Designing a minibinder for Mini-ribonuclease 3

The target is Mini-ribonuclease 3 from a Clostridiales bacterium: MQDGSLFPQPLSPQDARLKNPLALAFIGDTVWDLLVRSRLLRSPHRVNTLHRQAIALVNAGAQAQALARLLPLLSQEEADVLRRGQNAHARHMVPKNQDPVAYSQATGLEALLGYLYLSGQEARILELFDIAVPMP

The starting binder: SIFEELIRAAELQMRVLDFWARAVFELAIEDGDDLEEYREAVEELFEEAMRRRFKRFREILEDEEQ

Folding the sequences together gives this model.
């Protein structure tokens, strides 16, 4: 067997859906980071501009705004995963200088991306990302 | 279980960091960017990435201890 991609050895959707939502979000944080930075590298910008643009997109507030664009497009299964991620942490886990609503929404988006990653749904990830973060 | 998810996340993280560091270095050379600006951007990338991952890892551990 060969590991030729970012999706080596996918789980079934059922198995991926049952994973701890915070573990899904942990993976999804990295997936989002990759997608954002890959998008930005297509632009002819200097290093510090690319870095600042990445920081502007890799944060809870930006993720919550991106999620709002996705909501009407999610399947029922995807929406269920999102909700589990949104509800996954206790209030005390939210950093004290973070908006709790945005933090929970961002966790939901990351859990969804982690779910799609673990279940090998690359095309769906790319489709959702293009909608969540429109090209200028 | 949770251990398997953490291993997969670590593997993906290594690929993302390698990808970004290489791409940004190539842009810095092509554009003639100051080497110090490149160093600062890469350092902030690694620090931010590590901080976010440790925060999530801590959240997972607290959830598992419940």
């Amino acid at each position: 067997m060969q590991d030729g991609s970012l999706f080596p050895q996918p789980l079934s959707p059922q198995d991926a859906r049952l994973k701890n939502p915070l573990a899904l979000a942990f993976i999804g944080d990295t997936v989002w980071d990759l997608l954002v930075r890959s998008r930005l590298l297509r632009s002819p910008h200097r290093v510090n501009t690319l870095h600042r643009q990445a920081i502007a997109l890799v944060n809870a507030g930006a993720q919550a705004q991106a999620l709002a664009r996705l909501l009407p497009l999610l399947s029922q299964e995807e929406a269920d995963v999102l909700r589990r991620g949104q509800n996954a942490h206790a209030r005390h886990m939210v950093p004290k200088n973070q908006d709790p609503v945005a933090y929970s929404q961002a966790t939901g988006l990351e859990a969804l991306l982690g779910y799609l990653y673990l279940s090998g749904q690359e095309a769906r990830i790319l489709e959702l990302f293009d909608i969540a973060v429109p090209m200028p | 279980s949770i251990f398997e998810e953490l291993i997969r996340a670590a593997e993906l993280q290594m690929r993302v960091l390698d990808f970004w560091a290489r791409a940004v270095f190539e842009l810095a050379i092509e554009d003639g960017d100051d080497l110090e600006e490149y160093r600062e951007a890469v350092e902030e990338l690694f620090e931010e990435a590590m901080r976010r991952r440790f925060k999530r890892f801590r959240e997972i551990l607290e959830d598992e201890e419940q």

All structures and binding changes here are computed predictions, not measurements.

1. The starting binder is the first template, the best design so far. R8N replaces a residue touching target L118, and L45Q one touching target R37. Is this candidate predicted to bind less or more avidly? Result: About equally. N8 makes no lasting contact, while Q45 still meets target R37, suggesting that this spot tolerates a polar side chain.

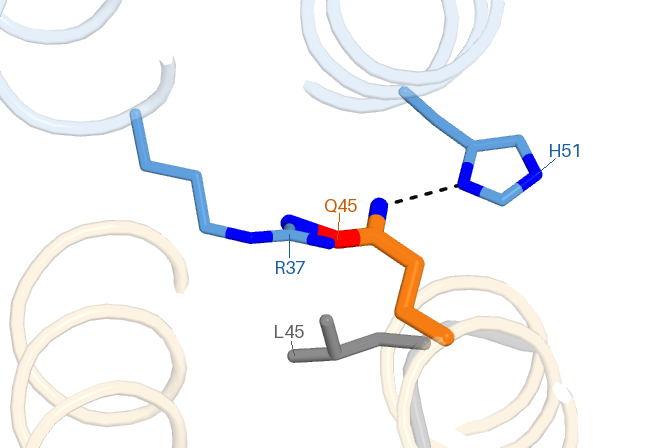
L45Q near target R37 and H51, with the old side chain gray, the new one orange and target residues blue. The close-ups each come from a single predicted structure, whose polar contacts are dashed; the text counts only contacts that most of the models share.

2. R53E replaces an arginine that lies against target F26, hydrogen-bonds to T30 and pairs with D29 and D33. E62A removes a glutamate grazing target H92 and M93. What consequence does this have for binding? Result: Predicted binding weakens. The binder cannot be placed reliably, perhaps because the target aspartates repel E53.

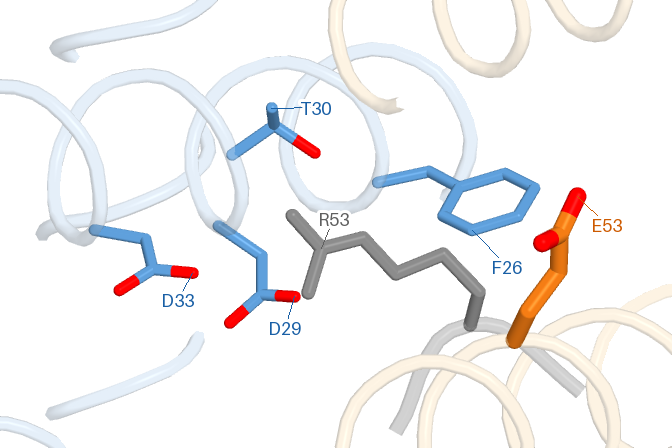
R53E near target F26, D29, T30 and D33.

3. R15I alters a residue contacting target D3 and L6, and E59K one that touches target M93 and hydrogen-bonds to Y103. Is this candidate a weaker or stronger partner? Result: Weaker, by prediction. No dependable bound arrangement emerges, so contacts cannot show which charge change matters.

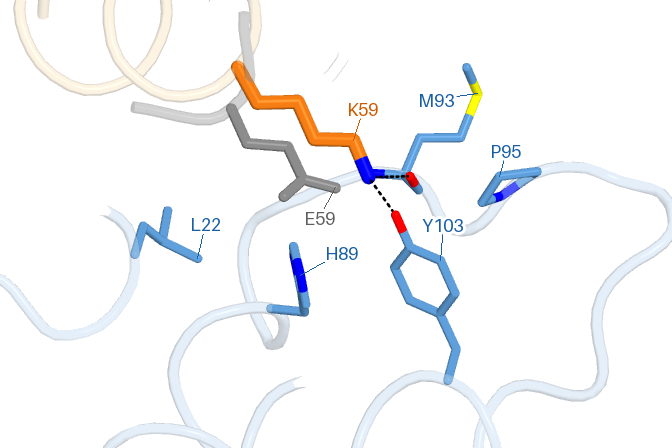
E59K near target L22, H89, M93 and Y103.

4. E5Q neutralizes a residue that pairs with target K19 and touches A23 and I27. K55E reverses a charge beside target Y103. Should this candidate bind less or more avidly? Result: About equally, as modelled, so the template stays. Q5 touches target K19 and A23 without a salt bridge, and E55 leaves target Y103. Neither original interaction seems essential here.

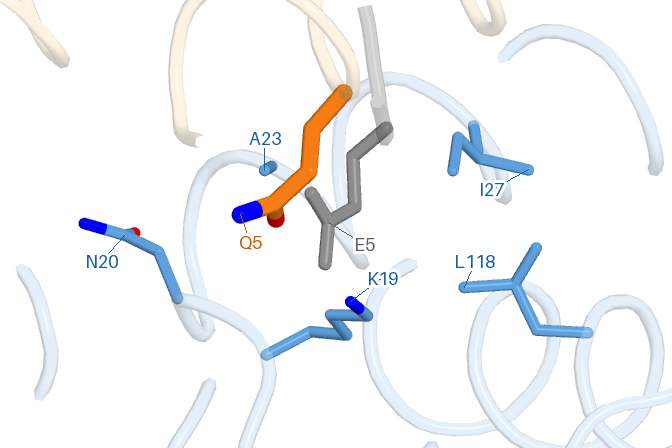
E5Q near target K19, A23 and I27.

5. I60V trims a side chain resting against target L22, A23 and F26. What does this do to binding? Result: Predicted binding becomes much stronger, and this is the new template. V60 keeps target L22 and A23 but releases F26, while binder R56 gains a salt bridge to target D29. Removing a single carbon may let the second helix sit better.

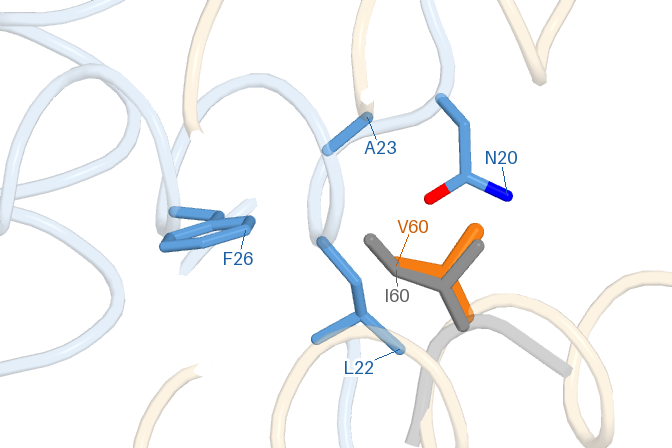
I60V near target L22, A23 and F26.

6. D31Q, in the first helix, and V42N, in the second, replace residues with no lasting target contact. Is this a weaker or stronger partner? Result: Stronger, by prediction, and both swaps carry forward. Q31 hydrogen-bonds to the backbone of target H45, while N42 stays unengaged. The longer, neutral glutamine may extend the interface, though its effect is not isolated.

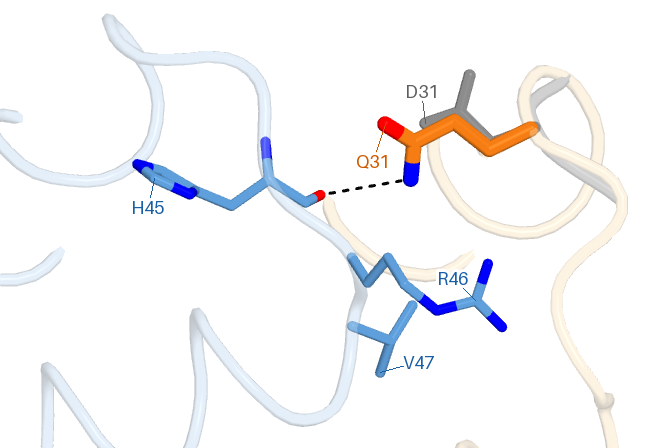
D31Q near target H45, R46 and V47.

7. R56G removes a side chain that lies on target F26 and pairs with D29 and E110. D63E lengthens one that hydrogen-bonds to target N20 and touches L22. Is binding less or more avid? Result: Far less avid, as computed. G56 only grazes target F26, and E63 retains just target L22. Lost salt bridges and glycine's tendency to loosen helices are plausible causes, alongside the lost hydrogen bond.

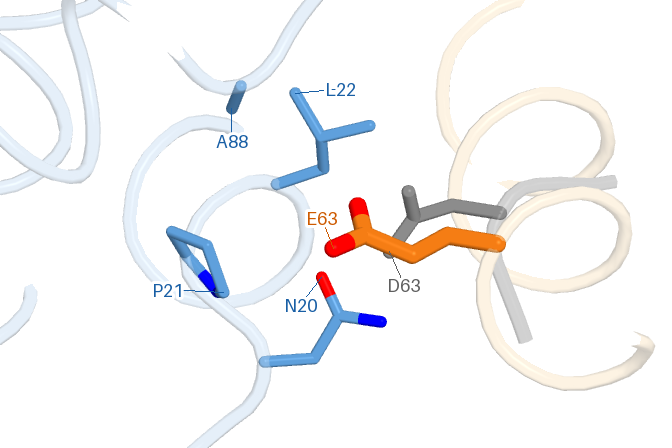
D63E near target N20 and L22.

8. V24T adds a hydroxyl beside target V47, and D63S shortens the residue meeting target N20 and L22. What follows for binding? Result: Predicted binding strengthens, and the template takes both swaps. T24 still touches target V47, and S63 keeps the hydrogen bond to target N20 while leaving L22. Serine may supply that bond without an unneeded charge, but either swap could be responsible.

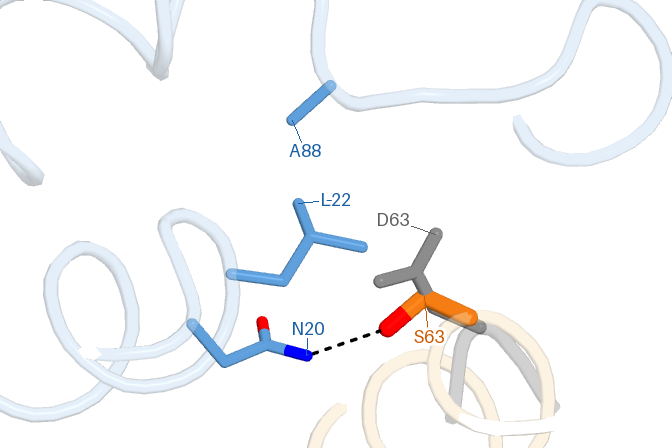
D63S near target N20, L22 and A88.

9. A10K enlarges a residue just brushing target F26. E59F replaces one that touches target L22 and hydrogen-bonds to H89. Is this a weaker or stronger partner? Result: Much weaker, by prediction. K10 finds no steady partner, and F59 shifts to target H92 and M93. Losing the hydrogen bond may hurt, as may putting a charge near the target's F26 ring.

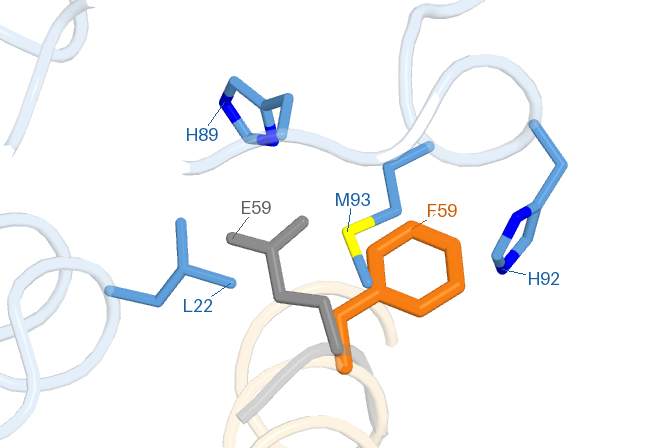
E59F near target L22, H89, H92 and M93.

10. F57Y adds a hydroxyl to a ring lying against target F26. Does this candidate bind less or more avidly? Result: About equally, as modelled, and the swap is not kept. Y57 makes the same contact, so the ring is probably what counts.

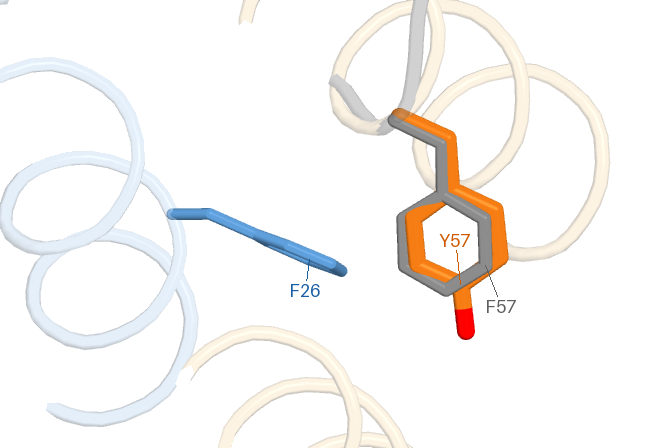
F57Y near target F26.

11. E5I replaces the glutamate that pairs with target K19 and touches I27. R56K replaces the arginine at target F26, D29 and E110. What happens to binding? Result: Predicted binding weakens. I5 touches target K19, A23 and L118 but cannot form a salt bridge. K56 keeps its bridge to target E110 but not to D29, suggesting that lysine spans these acids less well than arginine's broad tip.

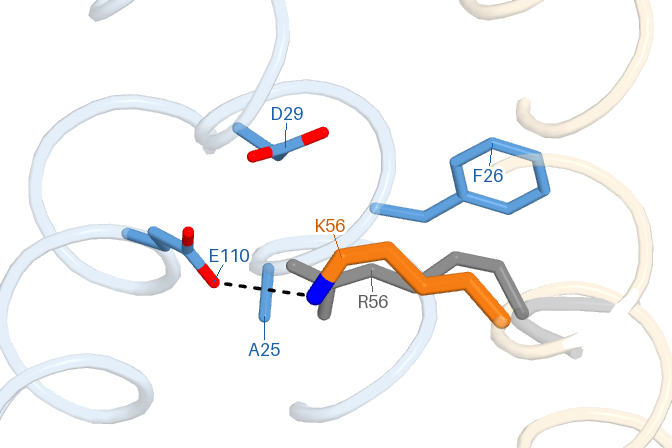
R56K near target F26, D29 and E110.

12. I2T alters a residue touching target N20, and K55R one hydrogen-bonded to target Y103. Is this a weaker or stronger partner? Result: Weaker, as computed. T2 hydrogen-bonds to target K19, and R55 keeps the bond to target Y103 while reaching P95. Binder E5 and R8 lose some packing, so disturbance of the first helix may be the cost.

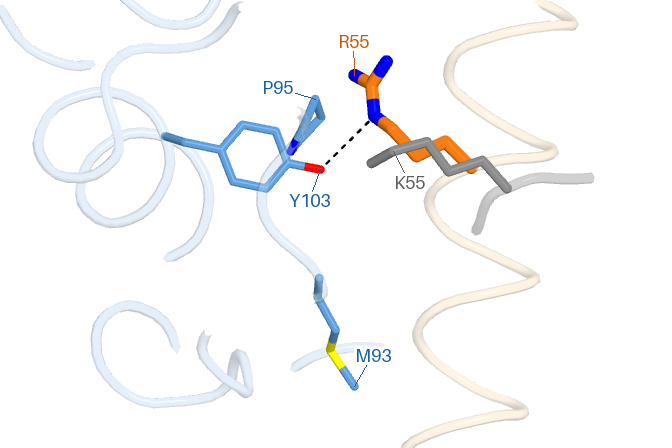
K55R near target M93, P95 and Y103.

13. K55L removes the amine that hydrogen-bonds to target Y103. Is binding less or more avid? Result: Predicted binding is about equal, and the template stays. L55 has no lasting target contact, so that bond appears dispensable.

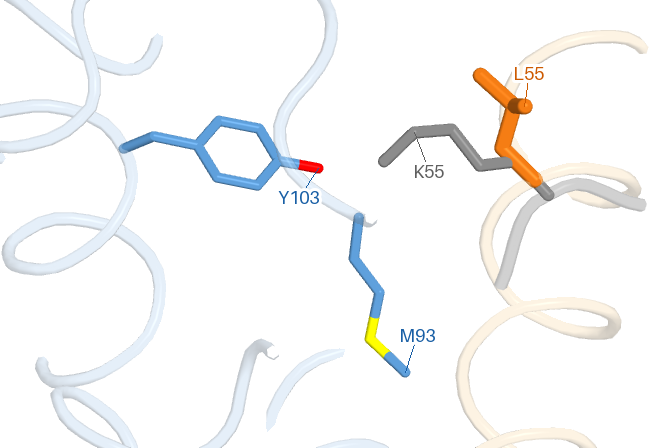
K55L near target M93 and Y103.

14. A41L enlarges a residue against target H51, and R56K again replaces the arginine pairing with target D29 and E110. What is the consequence? Result: Predicted binding weakens. L41 also reaches target V47 and N48, but K56 again lacks the salt bridge to target D29. The repeated loss casts suspicion on R56K, although it is never tested alone.

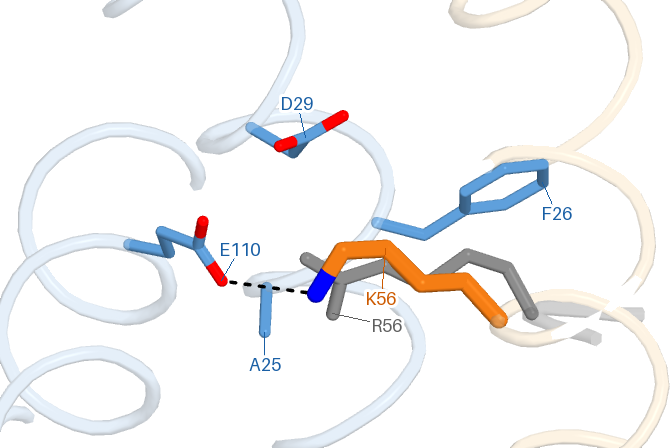
R56K beside target A25, F26, D29 and E110.

15. R8D reverses a charge lying against target Y117 and L118. S63D restores aspartate at the hydrogen bond to target N20. Is this a weaker or stronger partner? Result: Weaker, by prediction. D8 disengages, while D63 keeps the bond and touches target L22. Binder E5 and A9 also leave target I27. Reduced packing or the added negative charge could explain the decline.

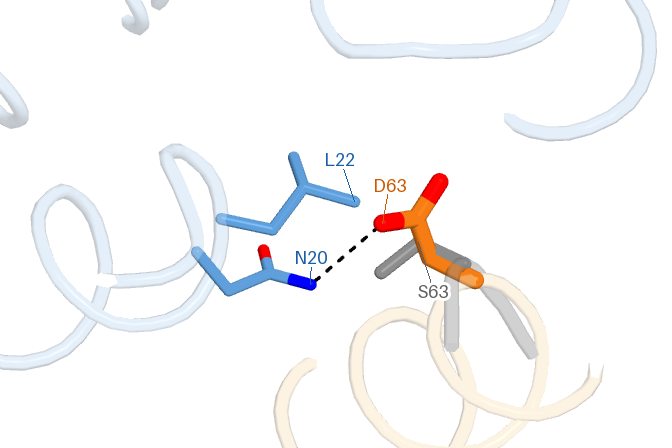
S63D near target N20 and L22.

16. D33E lengthens a binder loop residue paired with target R46, and K55R alters the partner of target Y103. Is binding less or more avid? Result: About equal, as modelled, and neither swap is kept. E33 preserves the salt bridge and touches target V47, while R55 rests on target Y103. Conserving the charges may be why little changes.

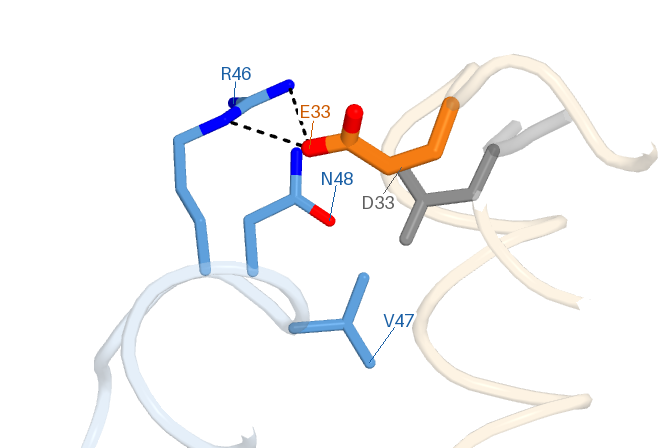
D33E near target R46, V47 and N48.

17. V60L enlarges the residue against target L22 and A23, and S63Y the one hydrogen-bonded to target N20. What does this do to binding? Result: Predicted binding weakens. L60 additionally touches target N20, and Y63 spreads over target N20, P21, L22 and A88 without the hydrogen bond. Binder F57 leaves target F26, suggesting that extra bulk unseats the helix.

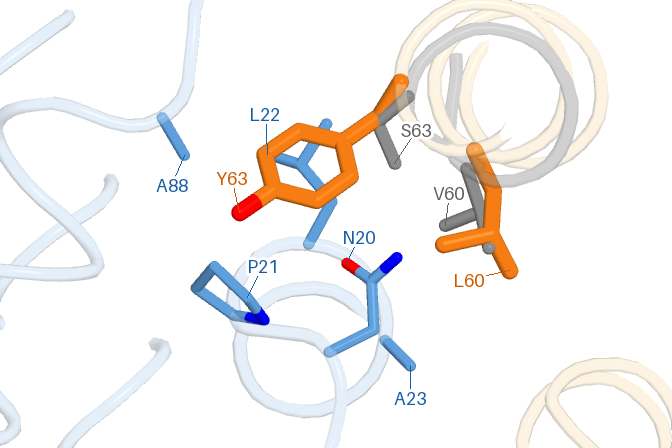
S63Y and V60L near target N20, P21, L22, A23 and A88.

The best design overall is candidate 8, which carries V24T, D31Q, V42N, I60V and D63S and is predicted to bind far more strongly than the starting binder: SIFEELIRAAELQMRVLDFWARATFELAIEQGDDLEEYREANEELFEEAMRRRFKRFREVLESEEQ

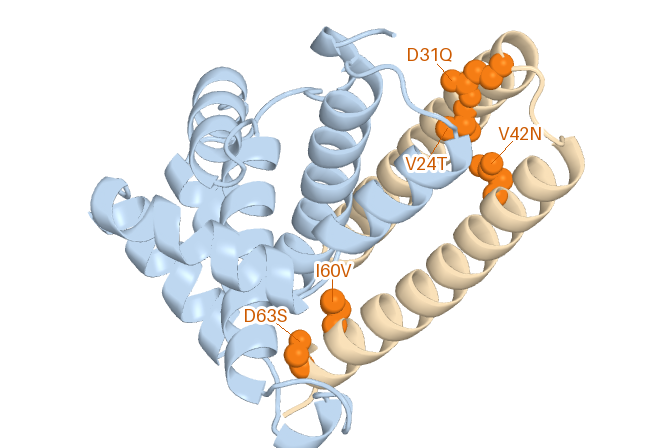
The final complex, with the target pale blue, the binder pale orange and side chains that differ from the start as orange spheres.

On the binder's second helix, the predictions favor arginine at 56, reaching across target F26 to D29 and E110, with binder R52 and R53 keeping the neighborhood positive. They also favor compact residues near target N20, L22 and A23: valine at binder position 60, the only gain traced to a single swap, and probably serine at 63. Glutamate at 59 appears preferable to lysine or phenylalanine, though that evidence comes from paired swaps.

On the first helix, the favored design lays L12, V16, F19 and W20 along a target surface including T30, L34, R37 and L41, although no swap tests those binder positions. It also has threonine at 24, glutamine at 31 reaching the target backbone, and an acid at 33 facing target R46. Binder position 55 is tolerant, and 57 accepts phenylalanine or tyrosine. With the caution that paired swaps share the blame, the predictions argue against acids at binder positions 8 and 53, glycine or lysine at 56, and added bulk at 60 and 63.